# Side-chain swaps in a nanobody against a Thermaceae SnoaL-like domain

The target was a SnoaL-like domain protein from Thermaceae. Its site was largely helical, with some loop and strand residues. The binder was a nanobody (VHH).

Target sequence: MTRARYEAYIRRFNAQDLSVFEEFLWPEVRVLNGTLELLGREAMQAHYARIWRTFRETLEIERWVGDGEGVAVQMRAHFEALRDDPASPFGPVAAGERFEFEGLVLYRVQDGRFTEIRVAYNRFTHTDREGRKRELGIPH

Starting nanobody: QVQLVESGGGLVQAEGSLRLSCLVSGDIGDPYLLGWYRQAPGKQREFVARISNRGIINYADSVRGRFTISKDNSKKTLYLQMGSLQPEDTAVYYCRLLSEEVYWGQGTQVTVSS

The predicted pose of the binder on its target:
Amino acid sequence: MTRARYEAYIRRFNAQDLSVFEEFLWPEVRVLNGTLELLGREAMQAHYARIWRTFRETLEIERWVGDGEGVAVQMRAHFEALRDDPASPFGPVAAGERFEFEGLVLYRVQDGRFTEIRVAYNRFTHTDREGRKRELGIPH
Amino acid sequence: QVQLVESGGGLVQAEGSLRLSCLVSGDIGDPYLLGWYRQAPGKQREFVARISNRGIINYADSVRGRFTISKDNSKKTLYLQMGSLQPEDTAVYYCRLLSEEVYWGQGTQVTVSS
């Protein structure tokens, strides 16, 4: 996995293009994100389709370390609710509320595709419509 | 509720053309991924073509250059223009939508005679 290929993945992810997962995920990919475990590419696609229905999600890569077998990144993710959703994956939300993730992501790579994605949280925060911020705790 | 209804299948001679349509009804949201799959008798269902809500298109190798996928957002319709049809293209063709869930149409039969 080259940096240029990884940045292409991020650009398409940030465009909320579900077809990105067809190109960048191994069919049997395993995703570990806090208490969430997703097994398989279709599970990951469905999960992000649900998130992106309500939220605009934007990933920023602050540091990248990679070779042919893995990628590790220091990542910041921004979520903006585009609509009210009483059943959102982050709990009830109103349009304009925001969430921010800060943490580390480790990818295992085979043949230019992710076989495993592990997410470790440093911080997860919520910002309401009035700009008030709250720490949400670290998923364990 | 989301529904997918395929049409445009039929019997066609080898080297002929057909255009399949898939009418998409209901709230499919954004984002989504639309596609065509096919299943020949005794075989597994296989990917044919897909188009994303951002307009990214992919084809199976077996149809690249002969088939064209497109969509008309105003008519909520997905198309598959099939050209240079061969007997091995004979199958039931299914429309698929991936959003929060996976939806399939009932399929339309395409039969290519030699």

Residues are numbered sequentially along each chain, without an antibody numbering scheme. All structures, and all judgments of whether binding rose, fell or held steady, were computed rather than measured. Swaps were always made in the binder, on the best design so far (the running best).

## 1. Positions 50 and 99

The variant with arginine 50 to methionine (CDR2) and serine 99 to proline (CDR3) was predicted to be a much weaker binder and was dropped. Binder Arg50 had formed a salt bridge with target Glu22, while Ser99 only grazed the target. The variant could not be placed reliably. Losing the charge pair was a plausible cause, but proline might also have distorted CDR3.

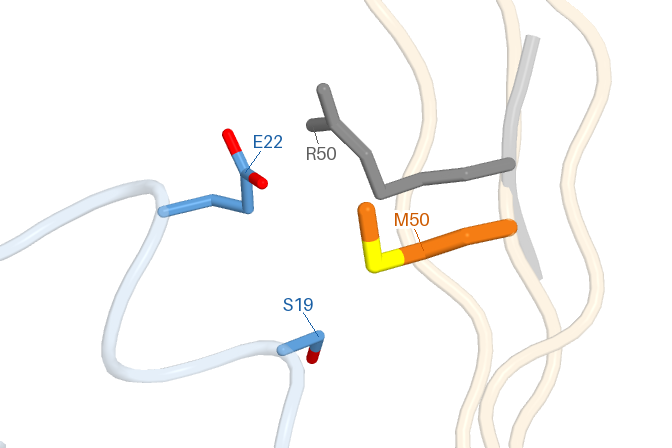
Arginine 50 to methionine near target Ser19 and Glu22, with the old side chain gray, the new one orange and target residues blue. Throughout, dashed lines are the polar contacts of just the one model drawn; the text counts only contacts that most of the models share.

## 2. Positions 52 and 56

Serine 52 to alanine with isoleucine 56 to methionine, both in CDR2, appeared in the model to improve binding greatly, giving a new running best. Ala52 gave up serine's hydrogen bond to target Asp17, while the longer Met56 packed against target Arg12, which isoleucine had only brushed. Binder Arg54 shifted from target Ala15 and Asp17 to Gln16. These exchanges did not clearly explain so large a gain, and neither swap was tested alone.

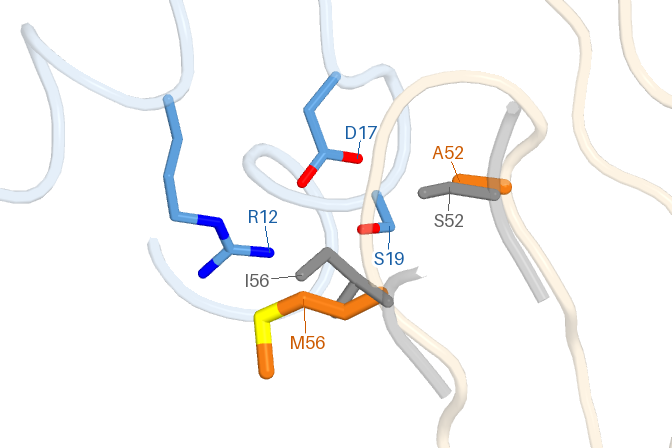
Serine 52 to alanine and isoleucine 56 to methionine, with target Arg12, Asp17 and Ser19.

## 3. Position 58

After asparagine 58 to alanine in CDR2, the binder was expected to gain affinity, and the swap was kept. Asn58 had skimmed target Ser19, whereas alanine made no lasting contact. Packing of binder Arg50 on target Glu22 and of Met56 on target Arg12 also lapsed, so the contacts left the gain unexplained.

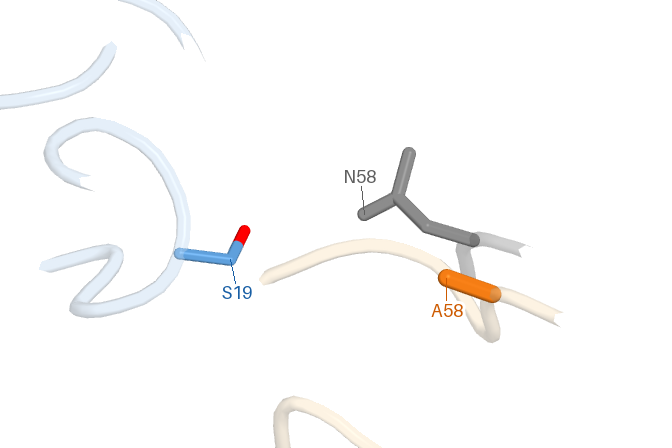
Asparagine 58 to alanine beside target Ser19.

## 4. Position 50

Arginine 50 to histidine appeared highly detrimental to predicted binding and was discarded. The salt bridge to target Glu22 vanished, and the nanobody adopted a different pose, with His50 against target Leu18 and Ser19. Shorter and mostly uncharged, histidine probably could not replace arginine as an anchor.

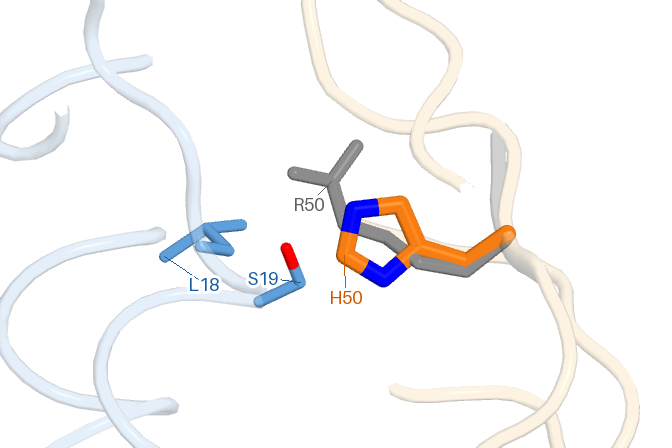
Arginine 50 to histidine near target Leu18 and Ser19, with the old binder superimposed on the new pose.

## 5. Position 33

The modeled interface after leucine 33 to lysine in CDR1 was far less stable, and the running best stood. Leu33 had rested on target Leu18 and Ser19; with lysine, no dependable binding mode emerged. Burying a charge against target Leu18 was probably costly.

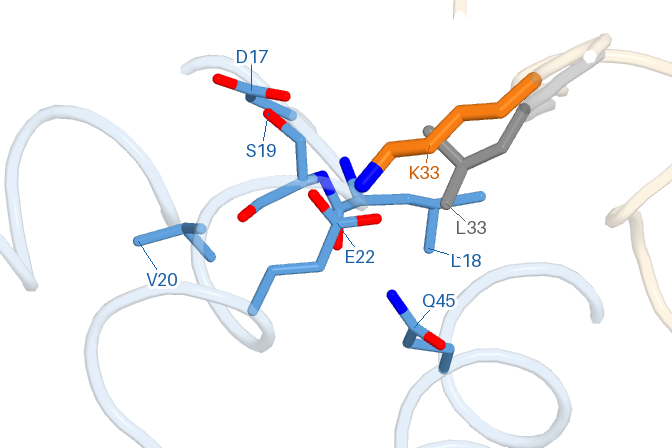
Leucine 33 to lysine, overlaid on the earlier pose, with target Leu18, Ser19 and Glu22.

## 6. Positions 33 and 50

When leucine 33 to phenylalanine and arginine 50 to phenylalanine were modeled together, the complex was severely destabilized, and neither was kept. The pair replaced both the leucine against target Leu18 and Ser19 and the partner of target Glu22, leaving the pose uncertain. Because losing binder Arg50 might have sufficed, the fit of an aromatic ring at 33 remained unresolved.

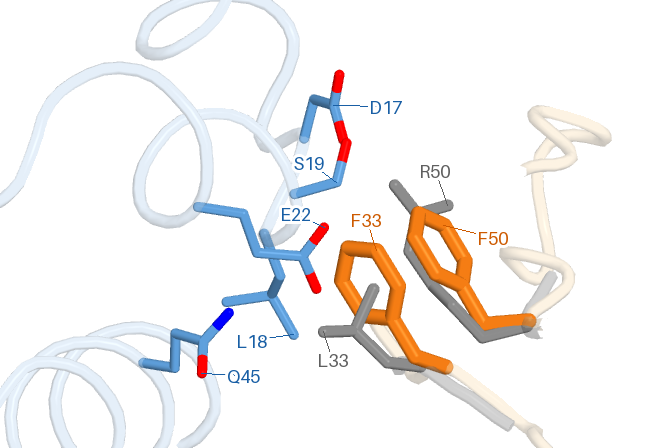
Leucine 33 and arginine 50 each to phenylalanine, overlaid on the earlier pose, with target Leu18, Ser19 and Glu22.

## 7. Positions 30 and 31

The CDR1 variant with aspartate 30 to arginine and proline 31 to serine was predicted to be the stronger binder and became the running best. Asp30 had lain at the edge of contact with target Trp52 and Arg53. Arg30 hydrogen-bonded to the backbone of target Trp52 and Phe55 and packed against Trp52, Arg53 and Leu82. Ser31 retained proline's packing on target Leu18 and Trp52 and added a hydrogen bond to the Gln16 backbone.

Binder Asn53 also gained hydrogen bonds to the backbone of target Gln16 and Leu18. The new donors plausibly satisfied exposed backbone carbonyls, although the credit could not be divided between the swaps.

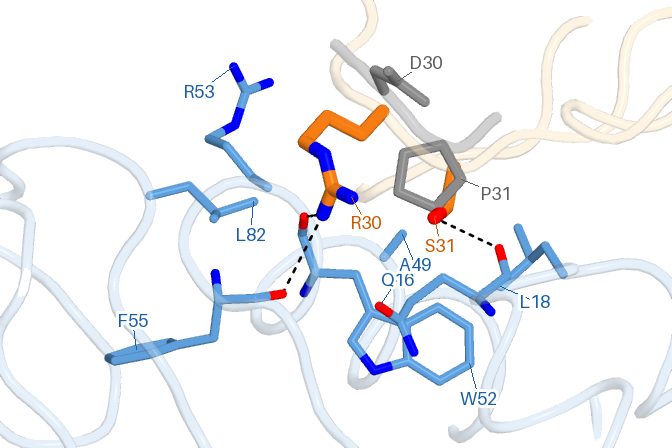
Aspartate 30 to arginine and proline 31 to serine, with target Gln16, Leu18, Trp52, Arg53, Phe55 and Leu82.

## 8. Positions 52 and 56

Alanine 52 to serine with methionine 56 to isoleucine appeared to have essentially no effect on computed binding, so Ala52 and Met56 stayed. Ser52 traded packing on target Ser19 for the original hydrogen bond to Asp17, and either residue at 56 only brushed the target. Since this reversed design 2, that pair's advantage may have depended on the surrounding sequence.

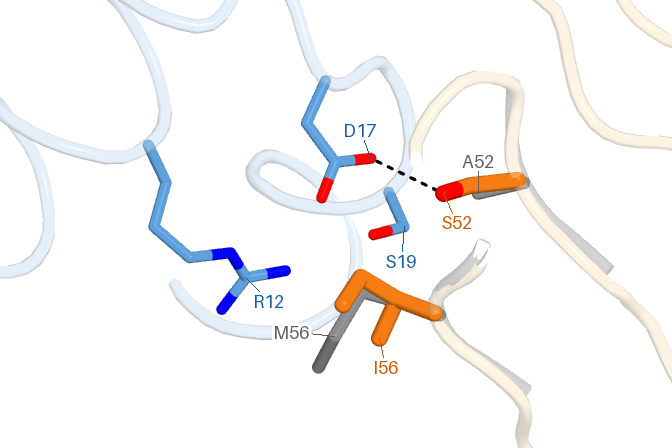
Alanine 52 to serine and methionine 56 to isoleucine, with target Arg12, Asp17 and Ser19.

## 9. Position 27

After aspartate 27 to asparagine in CDR1, the binder was expected to lose affinity, and the swap was set aside. Asp27 had formed a salt bridge with target Arg53, but the similarly shaped, neutral asparagine held no stable contact, suggesting that charge mattered. Binder Ser31 also slipped from target Gln16 and Trp52 toward Ala49.

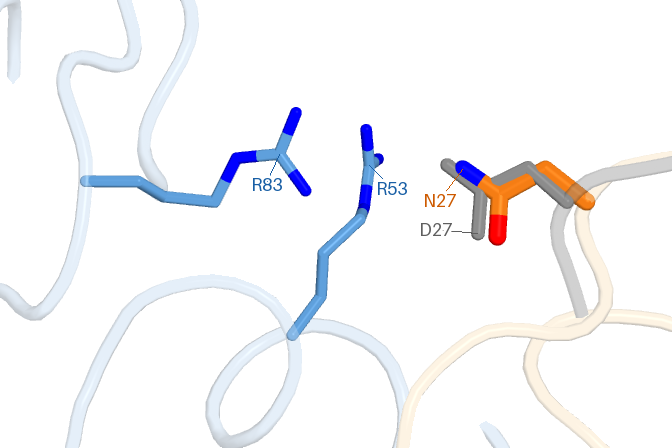
Aspartate 27 to asparagine near target Arg53 and Arg83.

## 10. Position 33

Leucine 33 to aspartate appeared very harmful to predicted binding and was rejected. Leu33 had been packing against target Leu18, Ser19 and Glu22, and the variant had no reliable pose. Aspartate probably both sacrificed nonpolar contact and repelled target Glu22.

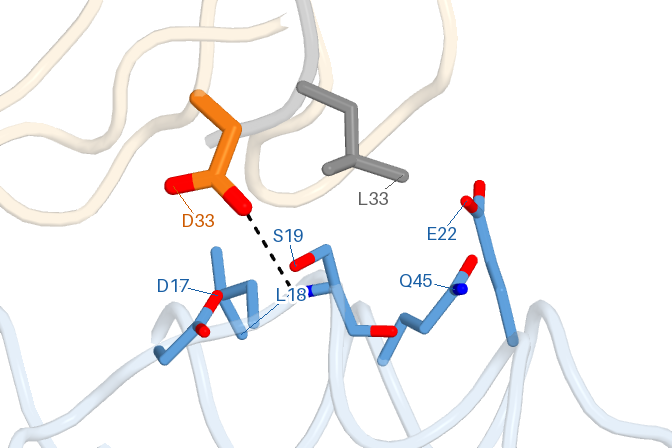
Leucine 33 to aspartate, with target Leu18, Ser19 and Glu22.

## 11. Positions 27 and 29

The modeled interface after aspartate 27 to tyrosine and glycine 29 to asparagine was much less stable, and both were dropped. Tyr27 merely grazed target Arg53, with no salt bridge. Asn29 gained a hydrogen bond to the target Ala49 backbone, but binder Arg30 lost its packing on target Arg53 and Leu82, and Ser31 its bond to target Gln16. Bulk at 27 or lost flexibility at 29 may have compounded the missing charge.

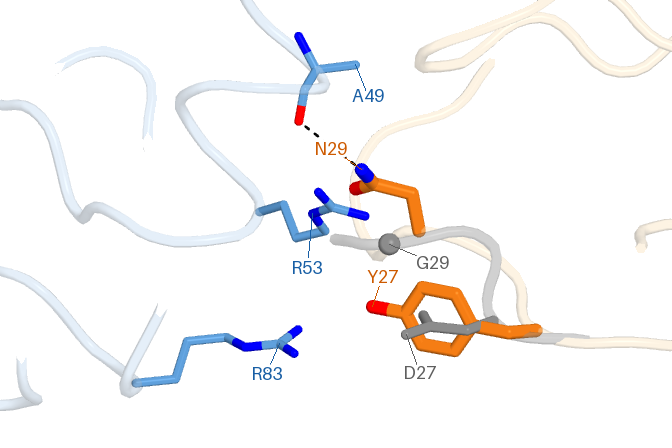
Aspartate 27 to tyrosine and glycine 29 to asparagine, with target Ala49, Arg53 and Arg83.

## 12. Position 53

When asparagine 53 to histidine was modeled in CDR2, the complex was destabilized, so asparagine remained. Asn53 had hydrogen-bonded to the backbone of target Gln16 and Leu18; histidine reached only Gln16. Binder Leu33 also lost its packing on target Glu22. The compact amide probably fitted this stretch of backbone better than a ring.

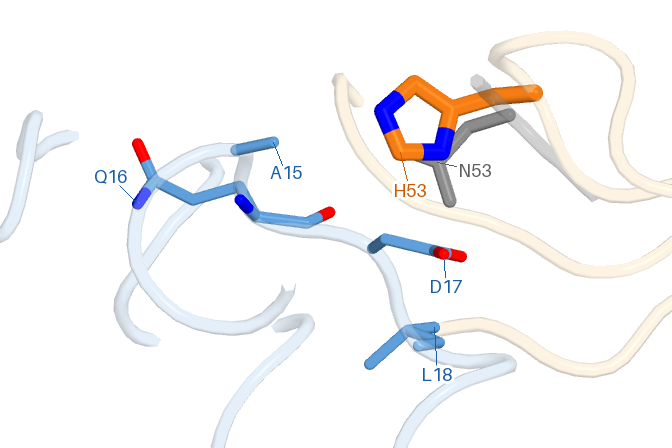
Asparagine 53 to histidine beside target Ala15, Gln16, Asp17 and Leu18.

## 13. Position 27

The aspartate 27 to leucine variant was predicted to be the weaker binder and was not kept. Leucine lost the salt bridge to target Arg53 and found no lasting contact, while binder Arg30 and Ser31 drew away from target Leu82 and Trp52, respectively. As with asparagine, the missing negative charge was the likely cause.

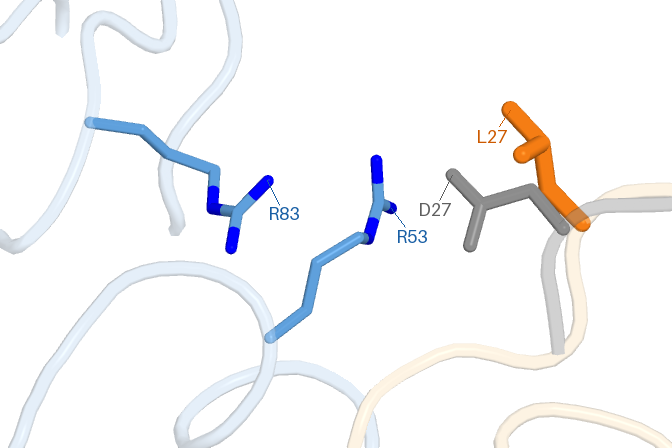
Aspartate 27 to leucine near target Arg53 and Arg83.

## 14. Position 33

Leucine 33 to threonine appeared in the model to impair binding severely and was discarded. In place of leucine's packing on target Leu18, Ser19 and Glu22, no trustworthy complex emerged. Because threonine is neutral, unwanted charge could not explain every loss here; all the single replacements lacked leucine's branched hydrocarbon tip.

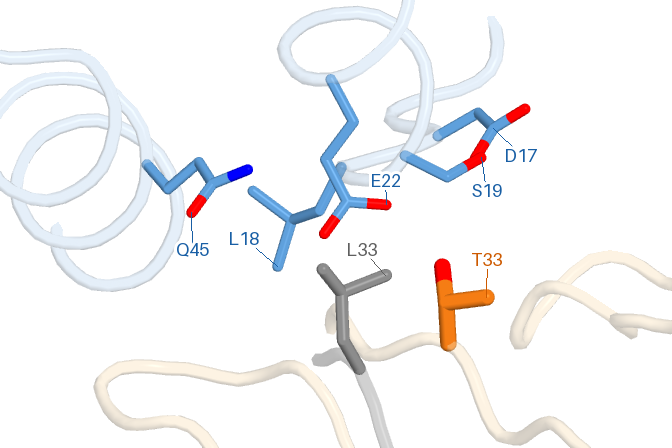
Leucine 33 to threonine, with target Leu18, Ser19 and Glu22.

## 15. Position 98

After leucine 98 to arginine in CDR3, the binder was expected to gain affinity, and this design became the running best. Arg98 preserved leucine's packing on target Gln45, added packing on Leu18 and formed a salt bridge with Glu42. Binder Met56 also regained target Arg12. Arginine plausibly suited the spot by combining a nonpolar stem with a positive tip.

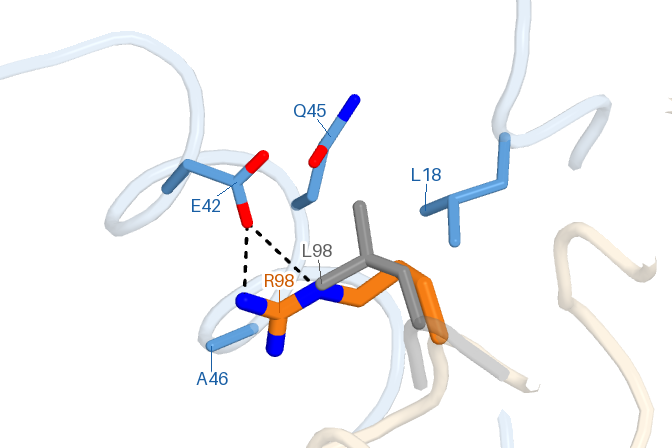
Leucine 98 to arginine, with target Leu18, Glu42, Gln45 and Ala46.

## 16. Position 32

Tyrosine 32 to serine in CDR1 appeared detrimental to computed binding and was not adopted. Both residues made only glancing contact with target Leu18. However, binder Asn53 lost its hydrogen bonds to target Gln16 and Leu18, and the Asp27 backbone lost its bond to target Arg53. The tyrosine ring may therefore have braced the binder's loops.

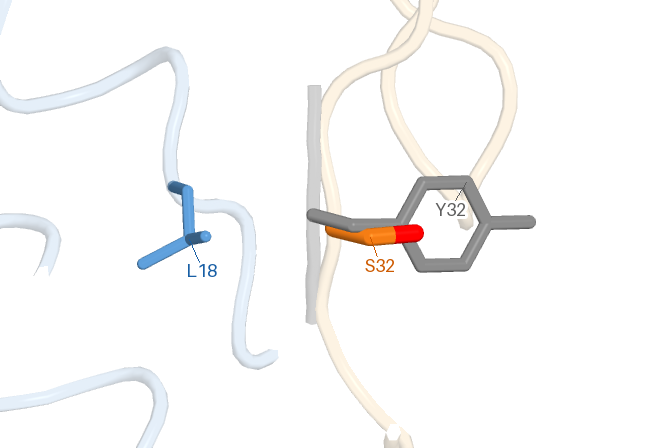
Tyrosine 32 to serine beside target Leu18.

## The final design and the target's preferences

Design 15 was the best overall, carrying Arg30, Ser31, Ala52, Met56, Ala58 and Arg98. Its interface was modeled with confidence, and it was predicted to bind far better than the starting nanobody.

Final sequence: QVQLVESGGGLVQAEGSLRLSCLVSGDIGRSYLLGWYRQAPGKQREFVARIANRGMIAYADSVRGRFTISKDNSKKTLYLQMGSLQPEDTAVYYCRLRSEEVYWGQGTQVTVSS

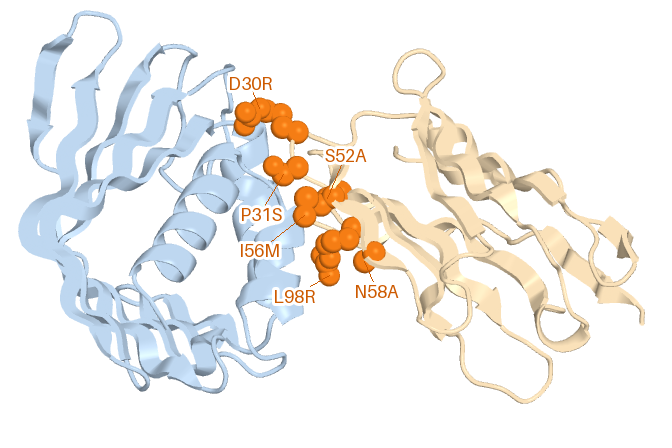
The final complex, with the target pale blue, the binder pale orange and side chains differing from the start as orange spheres.

The predictions favored complementary charges around a nonpolar contact. Leucine at binder position 33 covered target Leu18 and Ser19, arginine at 50 paired with target Glu22, arginine at 98 with target Glu42, and aspartate at 27 with target Arg53 and Arg83. Binder Arg96 and Glu100 also formed salt bridges, to target Glu42 and Arg53 respectively, but were never varied.

The models also favored hydrogen bonds to the target backbone, from Arg30 and Ser31 as a pair and from Asn53, with Tyr32 as a likely support. Alanine was preferred at 58, while 52 and 56 accepted either pair tested. The changes they disfavored were polar or charged residues at 33, removal of the charge at 27 or 50, histidine at 53 and serine at 32.